Researcher: The target is a bacterial 2-iminobutanoate/2-iminopropanoate deaminase: MNQAVHHPELRCENSSEISRPGGHYSHVCMGAGQVFISGQLPIRSDGSQLNDASFEDQARQVLANVDACLACAGVERKNLMQVRIYVTDINNWPAFNALYAEWLGAHRPARAVAGVAQLHFGFAVEVEAVALL

The starting antibody Fv, numbered sequentially along each chain, is: VH: EVQLQESGPSLVKPSQTLSLTCSVTGDSVSSDSWSWIRKFPGNKLEYMGYIYSEGDTDYHPSLKSRISITRDTSKNQYYLQLNSVTTEDTATYYCARFSGDYWGQGTSVTVSS VL: DIVLTQSPATLSVTPGDSVSLSCRASQSVMTGLHWYQQKSHESPRLLIKYANQLMSGIPSRFSGSGSGTDFTLSINSVETEDFGMYFCQQRLEEPPTFGGGTKLEIK

Here is the predicted structure of the unmutated complex.
Amino acid sequence: MNQAVHHPELRCENSSEISRPGGHYSHVCMGAGQVFISGQLPIRSDGSQLNDASFEDQARQVLANVDACLACAGVERKNLMQVRIYVTDINNWPAFNALYAEWLGAHRPARAVAGVAQLHFGFAVEVEAVALL
Amino acid sequence: EVQLQESGPSLVKPSQTLSLTCSVTGDSVSSDSWSWIRKFPGNKLEYMGYIYSEGDTDYHPSLKSRISITRDTSKNQYYLQLNSVTTEDTATYYCARFSGDYWGQGTSVTVSS
Amino acid sequence: DIVLTQSPATLSVTPGDSVSLSCRASQSVMTGLHWYQQKSHESPRLLIKYANQLMSGIPSRFSGSGSGTDFTLSINSVETEDFGMYFCQQRLEEPPTFGGGTKLEIK
Repeated sequence: MNQAVHHPELRCENSSEISRPGGHYSHVCMGAGQVFISGQLPIRSDGSQLNDASFEDQARQVLANVDACLACAGVERKNLMQVRIYVTDINNWPAFNALYAEWLGAHRPARAVAGVAQLHFGFAVEVEAVALL
Repeated sequence: EVQLQESGPSLVKPSQTLSLTCSVTGDSVSSDSWSWIRKFPGNKLEYMGYIYSEGDTDYHPSLKSRISITRDTSKNQYYLQLNSVTTEDTATYYCARFSGDYWGQGTSVTVSS
Repeated sequence: DIVLTQSPATLSVTPGDSVSLSCRASQSVMTGLHWYQQKSHESPRLLIKYANQLMSGIPSRFSGSGSGTDFTLSINSVETEDFGMYFCQQRLEEPPTFGGGTKLEIK
């Protein structure tokens, strides 16, 4: 076994479908039967930033990046346990909610939505999540 | 360009099942969510239900006991079944993308003896 | 269910008039209110999403405003092709619901 018997069961990985992490983090970390997904921002796989795009285009890209994180961990949207959504303008919540509901279908994981003062690079939305392995 | 087209019978007898087909072009039935809406005489619109991209469904509570929405991804079609129809189900039936940006032309269905 | 009440039921105008159509929700839908036009023998056409976002290809004489429970669709200088039914819709709360419509007709 490649890991020492007395050492961490923690695995941290990056998806090839998302731009390389721009800071000191991994896209996903797995342990204790759970997958932790780092906050996803509206950044395309080629590194292009959607900070000037419509809110809906930013939200679609963020949800696509969460999908890439789930696939990287070998799990699906139905494995999501908790989703946290940060928006810089709470008036965009109806638009995000519509895309989010369509994205999840009948699955209804734990959820929090908060308006925040700013997101990095002037983005409108960020999503972090936890899934079951 | 996304296009939707309804097809099915224009006349259905009471107590029978209404079955309609929506044919989709320009988009994949499995990559988006799709709805059935009907317009009664007198211009009242009602959402009947929808099918999500993963195939799960959500139905209007008043129709839940007699409605079924399904799809066939190989034909790029989705379907409405409405069981035990009455004359109150007489309406124009539309298929539409869930976001409401694309609709079919609508198909008029009369429920009558 | 969220009830959407549209007023007036009928609005008779001459081409060139400017008009406003009202939609009131029985509880707050925030900005989650959409406007459709339906001309005779046609399917509904989405004009405005999320209260005030004009859809691509819709003339700029159409605009939307409001949030919470009170919403307005405005048409600046009505043209002959604008006559027909107008419906508001919410999809924020389940089940999605439509208003009863406003008929815009030639005077």

Modeller: Every structure here is computed, and every verdict on binding is a prediction, not a measurement.

Researcher: VL Met30 rests against the target's Ile90, Trp93 and Pro94, and VL Lys49 forms a salt bridge with its Glu56. Is Met30 to Tyr plus Lys49 to His predicted to be beneficial, detrimental or neutral?

Modeller: Strongly detrimental, with no reliable pose, so the start remains the current lead. Tyrosine may fit the hydrophobic patch poorly, and histidine is shorter than lysine and mostly uncharged, but their effects can't be separated.

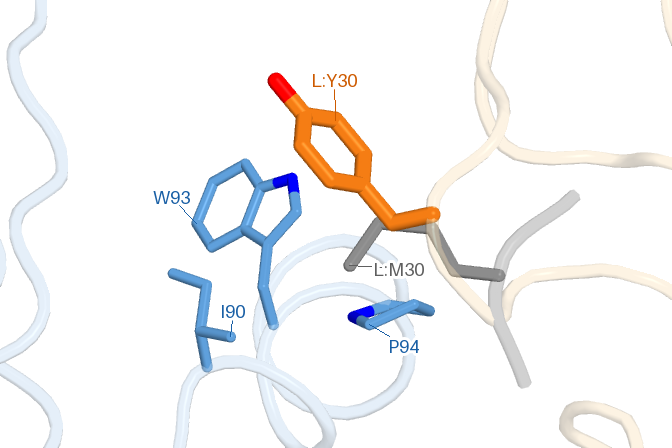
VL Met30 to Tyr near Ile90, Trp93 and Pro94, with the old side chain gray, the new one orange and target residues blue. These views use one predicted model apiece and draw its polar contacts as dashes; the discussion ignores those that don't recur across predictions.

Researcher: VH Tyr52 lies against target Ala101, Glu102 and Gly105, and VL Tyr50 against Pro94 and Ala95. Does Tyr52 to His with Tyr50 to Asn improve or worsen predicted binding?

Modeller: It worsens it greatly, and the complex can't be modelled confidently. Both replacements are smaller and more polar, which could reduce packing.

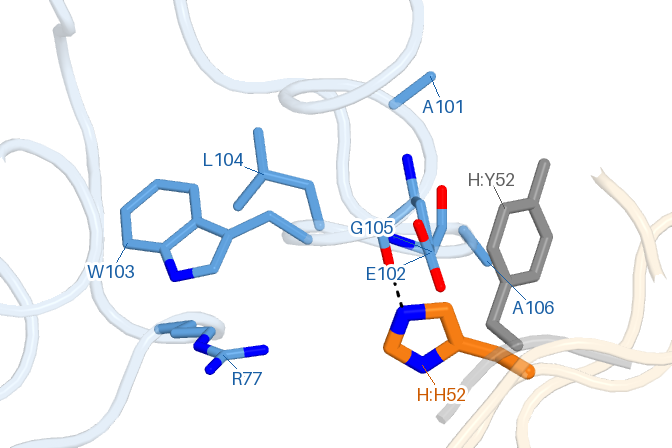
VH Tyr52 to His near target Ala101, Glu102 and Gly105.

Researcher: Is modelled binding better after VH Tyr52 to Gln and VL Lys49 to Glu, at the residues meeting the target's Ala101, Glu102 and Gly105, and its Glu56, respectively?

Modeller: No, far worse, without a dependable pose. Glutamate would face another negative charge, though losing the ring could matter just as much.

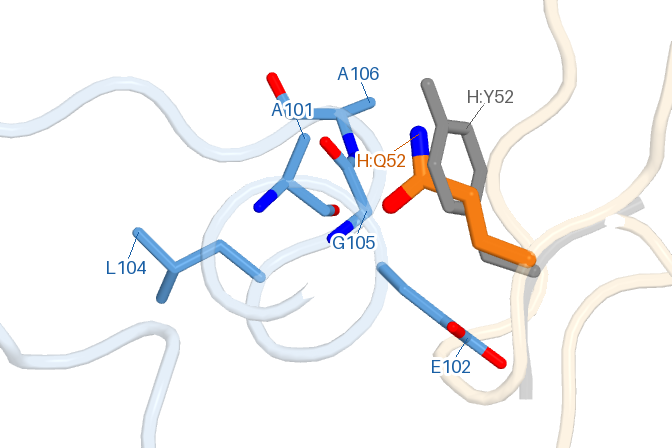
VH Tyr52 to Gln, overlaid on the earlier pose, near target Ala101, Glu102 and Gly105.

Researcher: Is the interaction likely to be reinforced by VL Tyr50 to Ser alone, where the ring covers target Pro94 and Ala95?

Modeller: No, it's predicted to be badly undermined, and no convincing pose emerges. Aromatic rings pack well on proline, and serine probably can't cover that stretch of helix.

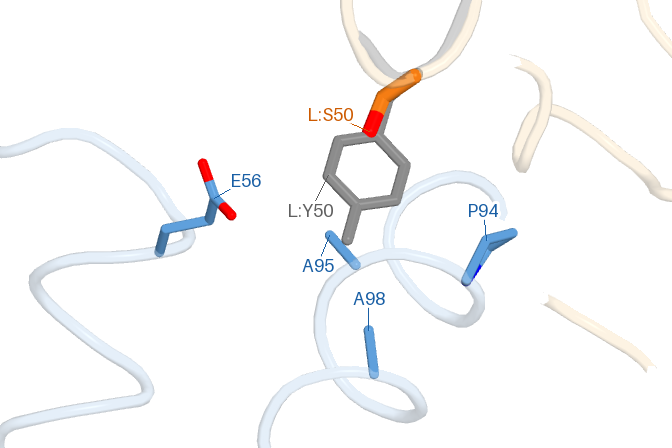
VL Tyr50 to Ser, overlaid on the earlier pose, near target Pro94 and Ala95.

Researcher: VL Leu92 touches target Pro94 and Asn97, beside VL Tyr50's patch. With Tyr50 to Arg and Leu92 to Arg, would predicted binding remain the same?

Modeller: No, it would fall sharply, with the pose unresolved. Two charges may suit this largely nonpolar surface poorly. The start is still the current lead.

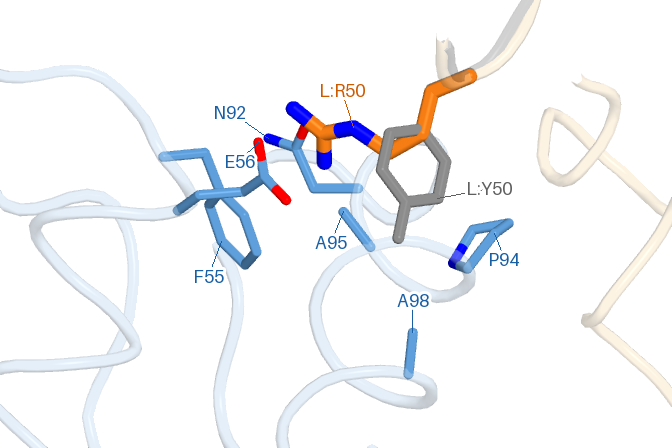
VL Tyr50 to Arg, overlaid on the earlier pose, near target Glu56, Pro94 and Ala95.

Researcher: VH Asp32 sits near the like-charged target Glu102, and VH Glu54 grazes Arg77, Trp103, Leu104 and Gly105. What predicted label fits Asp32 to Arg with Glu54 to Met?

Modeller: Strongly beneficial, and this variant becomes the current lead. Arg32 forms a salt bridge with Glu102, and Met54 nestles against Arg77 and Leu104. VH Asp56 also gains a hydrogen bond to the target's Ala106 backbone, and VH Phe98 meets Glu102. Turning repulsion into attraction and adding nonpolar packing are both plausible reasons, but neither is tested alone.

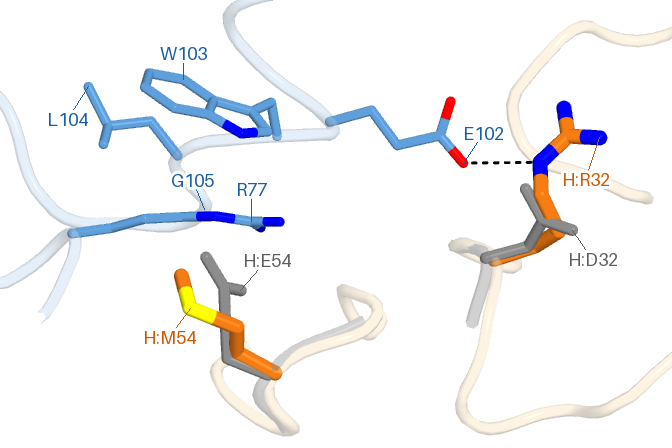
VH Asp32 to Arg and Glu54 to Met near target Arg77, Glu102 and Leu104.

Researcher: VL Thr31 leans on target Asn91 and hydrogen-bonds to its backbone. Does Thr31 to Ser improve or worsen modelled binding?

Modeller: Neither; it looks about neutral, so Thr31 stays. Serine keeps the hydrogen bond and loses the packing, suggesting that threonine's methyl group adds little.

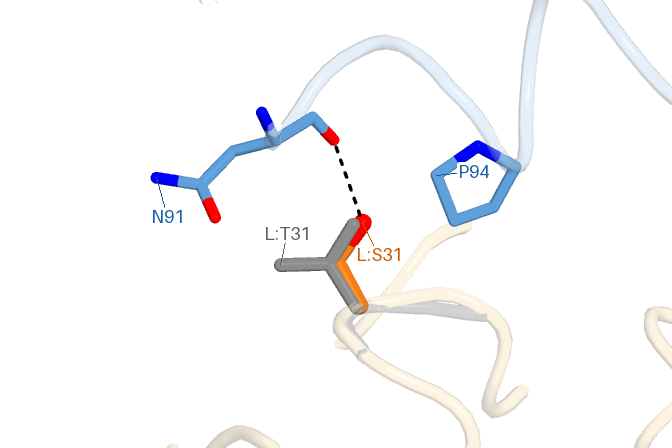
VL Thr31 to Ser near target Asn91 and Pro94.

Researcher: Is predicted binding better after VL Met30 to Glu, on the target's Ile90, Trp93 and Pro94?

Modeller: No, it's worse. Glutamate only brushes Trp93 and Pro94, probably because a charge is poorly suited to that hydrophobic patch. VL Thr31 and Leu92 lose their packing on target Asn91 and Asn97, and VH Arg32 ends up near the positive target Arg60.

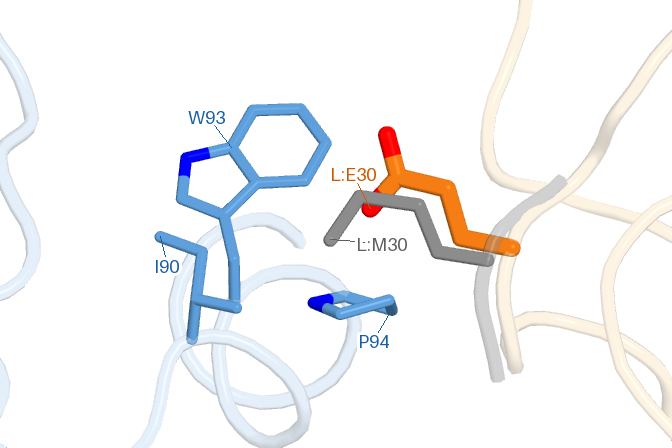
VL Met30 to Glu near target Ile90, Trp93 and Pro94.

Researcher: In the current lead, VH Tyr52 rests on target Glu102 and Gly105. Is Tyr52 to Gln by itself likely to reinforce the interaction?

Modeller: No, the prediction is that it's severely undermined, with no trustworthy pose. Glycine leaves the backbone exposed, and a broad ring presumably covers it better than a flexible amide does.

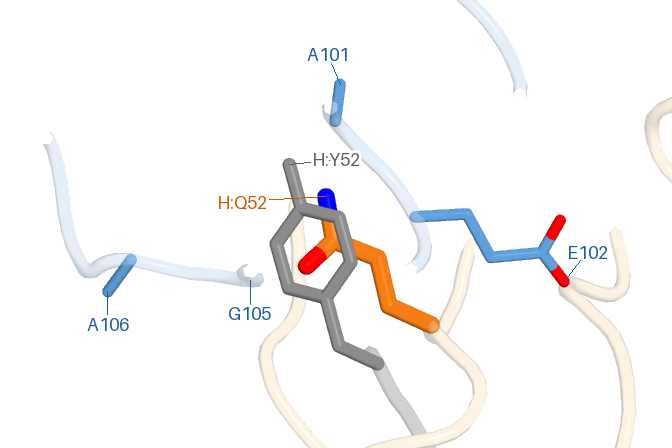
VH Tyr52 to Gln near target Glu102 and Gly105.

Researcher: VH Ser53 hardly reaches target Arg77 and Glu102. VH Asp56 contacts Gly105 and Ala106, hydrogen-bonding to the latter's backbone. Would predicted binding remain the same with Ser53 to Asp and Asp56 to Asn?

Modeller: No, it would drop steeply. Asp53 gains a salt bridge with Arg77, and VH Ser33 a hydrogen bond to Glu102, but Asn56 scarcely touches the target loop. VH Arg32 loses its salt bridge, and VL Met30 and Thr31 lose packing on Ile90 and Asn91. The new contacts apparently can't repay those losses, whichever replacement causes them.

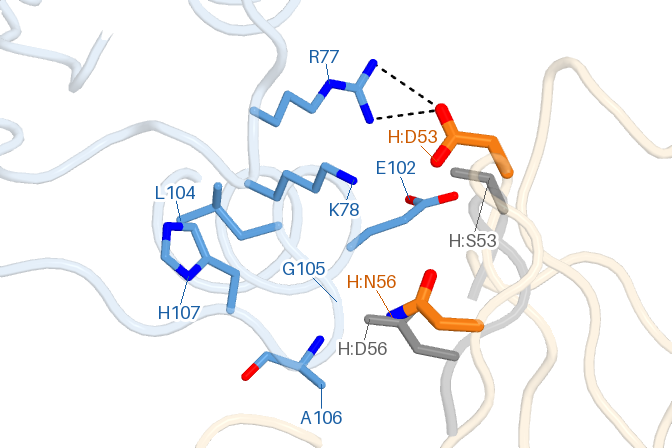
VH Ser53 to Asp and Asp56 to Asn near target Arg77, Gly105 and Ala106.

Researcher: How would the prediction label VL Met30 to Tyr alone, at the target's Ile90, Trp93 and Pro94?

Modeller: Detrimental. Tyrosine merely skims Pro94, and VH Arg32 again approaches target Arg60. Since both glutamate and tyrosine lose contact, the patch seems to favor a side chain that is nonpolar and flexible.

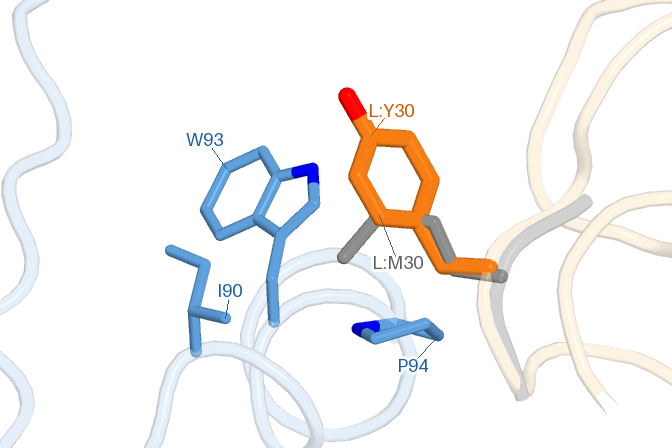
VL Met30 to Tyr near target Ile90, Trp93 and Pro94.

Researcher: VL Val29 makes only glancing contact with target Pro94. Does Val29 to Trp improve or worsen predicted binding?

Modeller: It worsens it greatly, leaving no reliable pose. So slight a contact doesn't explain that; perhaps the bulky ring distorts the loop carrying VL Met30 and Thr31.

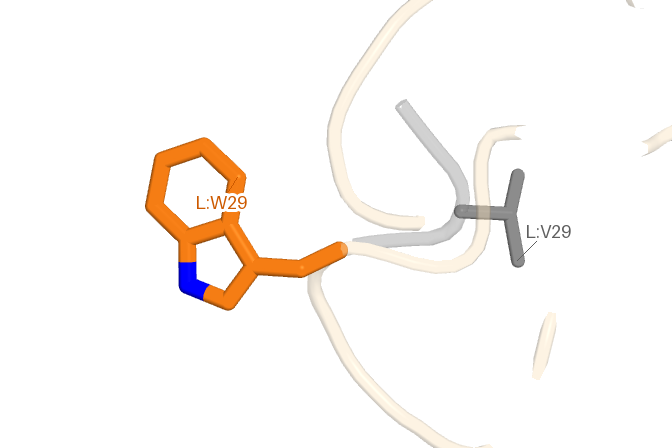
VL Val29 to Trp, with no target residue near enough to draw.

Researcher: VH Tyr52 covers target Glu102 and Gly105, and VL Tyr50 covers Pro94 and Ala95. Is modelled binding better after Tyr52 to Ile with Tyr50 to Phe?

Modeller: No, far worse, and the pose is uncertain. Losing the VH ring could be enough, as the glutamine variant suggests, so this doesn't establish whether VL Tyr50 needs its hydroxyl.

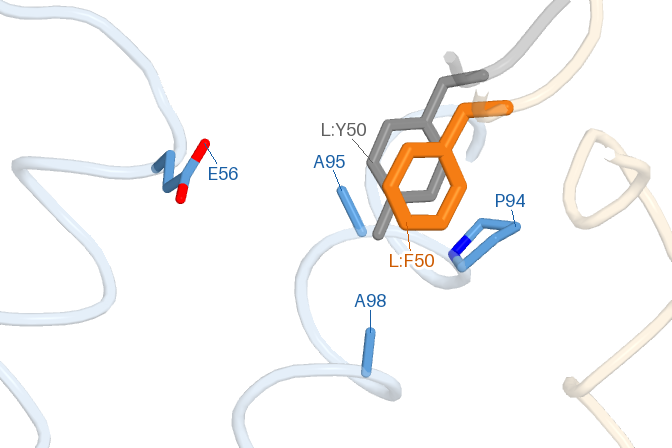
VL Tyr50 to Phe near target Glu56, Pro94 and Ala95.

Researcher: VH Met54 lies against target Arg77 and Leu104, and VL Leu92 against Pro94 and Asn97. Are Met54 to Gln and Leu92 to Ser likely to reinforce the interaction?

Modeller: No, they're predicted to undermine it. Gln54 trades its packing for a hydrogen bond to the Trp103 backbone, while Ser92 hardly reaches its neighbors. One polar bond probably doesn't offset the packing lost at two sites. Neither replacement is kept.

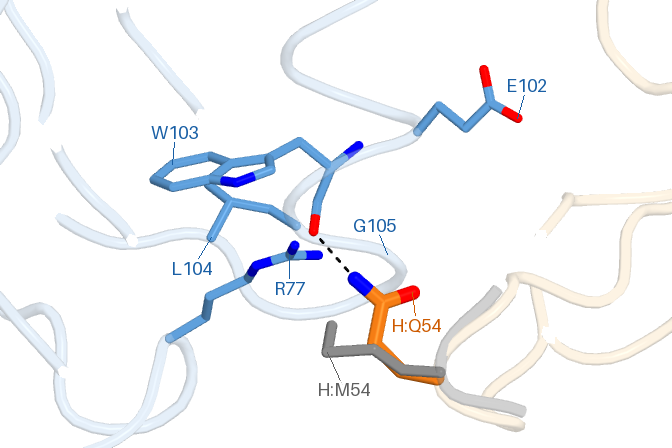
VH Met54 to Gln near target Arg77, Trp103 and Leu104.

Researcher: VH Ser33 presses against target Glu102, with a backbone hydrogen bond to it. If Ser33 to Ala were the only difference from the current lead, would predicted binding remain the same?

Modeller: No, it would increase, making this the current lead. Alanine keeps both contacts, as the hydrogen bond needs no side-chain hydroxyl. VH Asp58 gains packing on target Ala106, while VL Thr31 loses it on Asn91. These shifts don't clearly explain the gain.

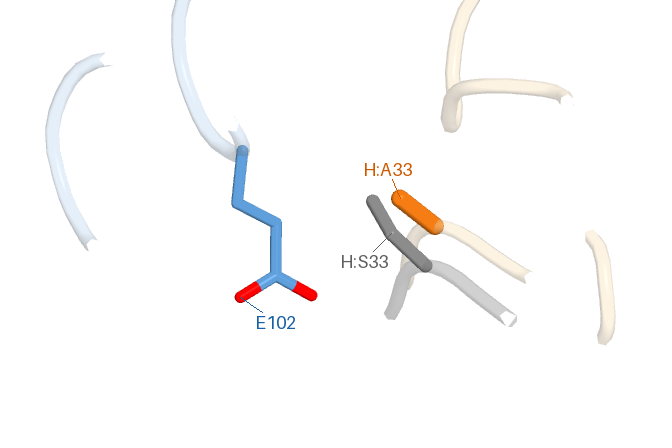
VH Ser33 to Ala beside target Glu102.

Researcher: Which design comes out best overall?

Modeller: The one carrying VH Asp32 to Arg, Ser33 to Ala and Glu54 to Met. It is predicted to bind far better than the start, with moderate confidence in its interface: VH: EVQLQESGPSLVKPSQTLSLTCSVTGDSVSSRAWSWIRKFPGNKLEYMGYIYSMGDTDYHPSLKSRISITRDTSKNQYYLQLNSVTTEDTATYYCARFSGDYWGQGTSVTVSS VL: DIVLTQSPATLSVTPGDSVSLSCRASQSVMTGLHWYQQKSHESPRLLIKYANQLMSGIPSRFSGSGSGTDFTLSINSVETEDFGMYFCQQRLEEPPTFGGGTKLEIK

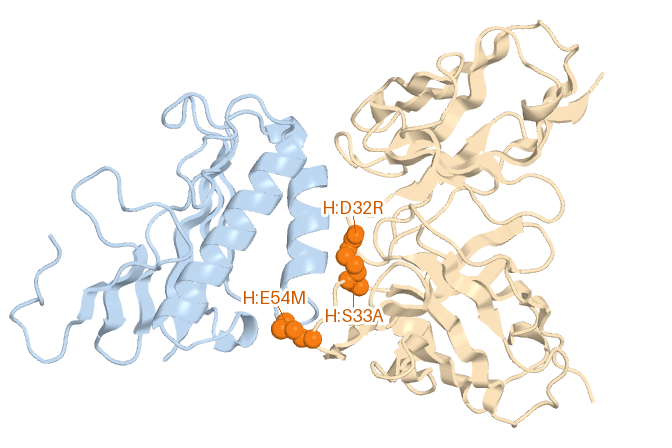
The final complex, target pale blue and binder pale orange, with VH Arg32, Ala33 and Met54 as orange spheres.

Researcher: What does this target want from a binder?

Modeller: The predictions favor tyrosine at VH 52, over target Glu102 and Gly105, and at VL 50, over Pro94 and Ala95. They favor flexible, nonpolar methionine at VL 30, against Ile90, Trp93 and Pro94. Around Glu102 they favor small alanine at VH 33 and positive arginine at VH 32, the latter tested only together with VH Met54, which packs on Arg77. At VL 31, either threonine or serine supplies the hydrogen bond to Asn91.

The best design also keeps VL Lys49 paired with target Glu56, VL Leu92 on Pro94, VH Phe98 on Ala101 and Glu102, VH Asp56 bonded to the Ala106 backbone and VH Asp58 paired with Arg108, though none is tested alone. The predictions argue against removing either tyrosine ring, putting a charge or a rigid ring at VL 30, adding bulk at VL 29, and giving up established packing for a single new polar contact.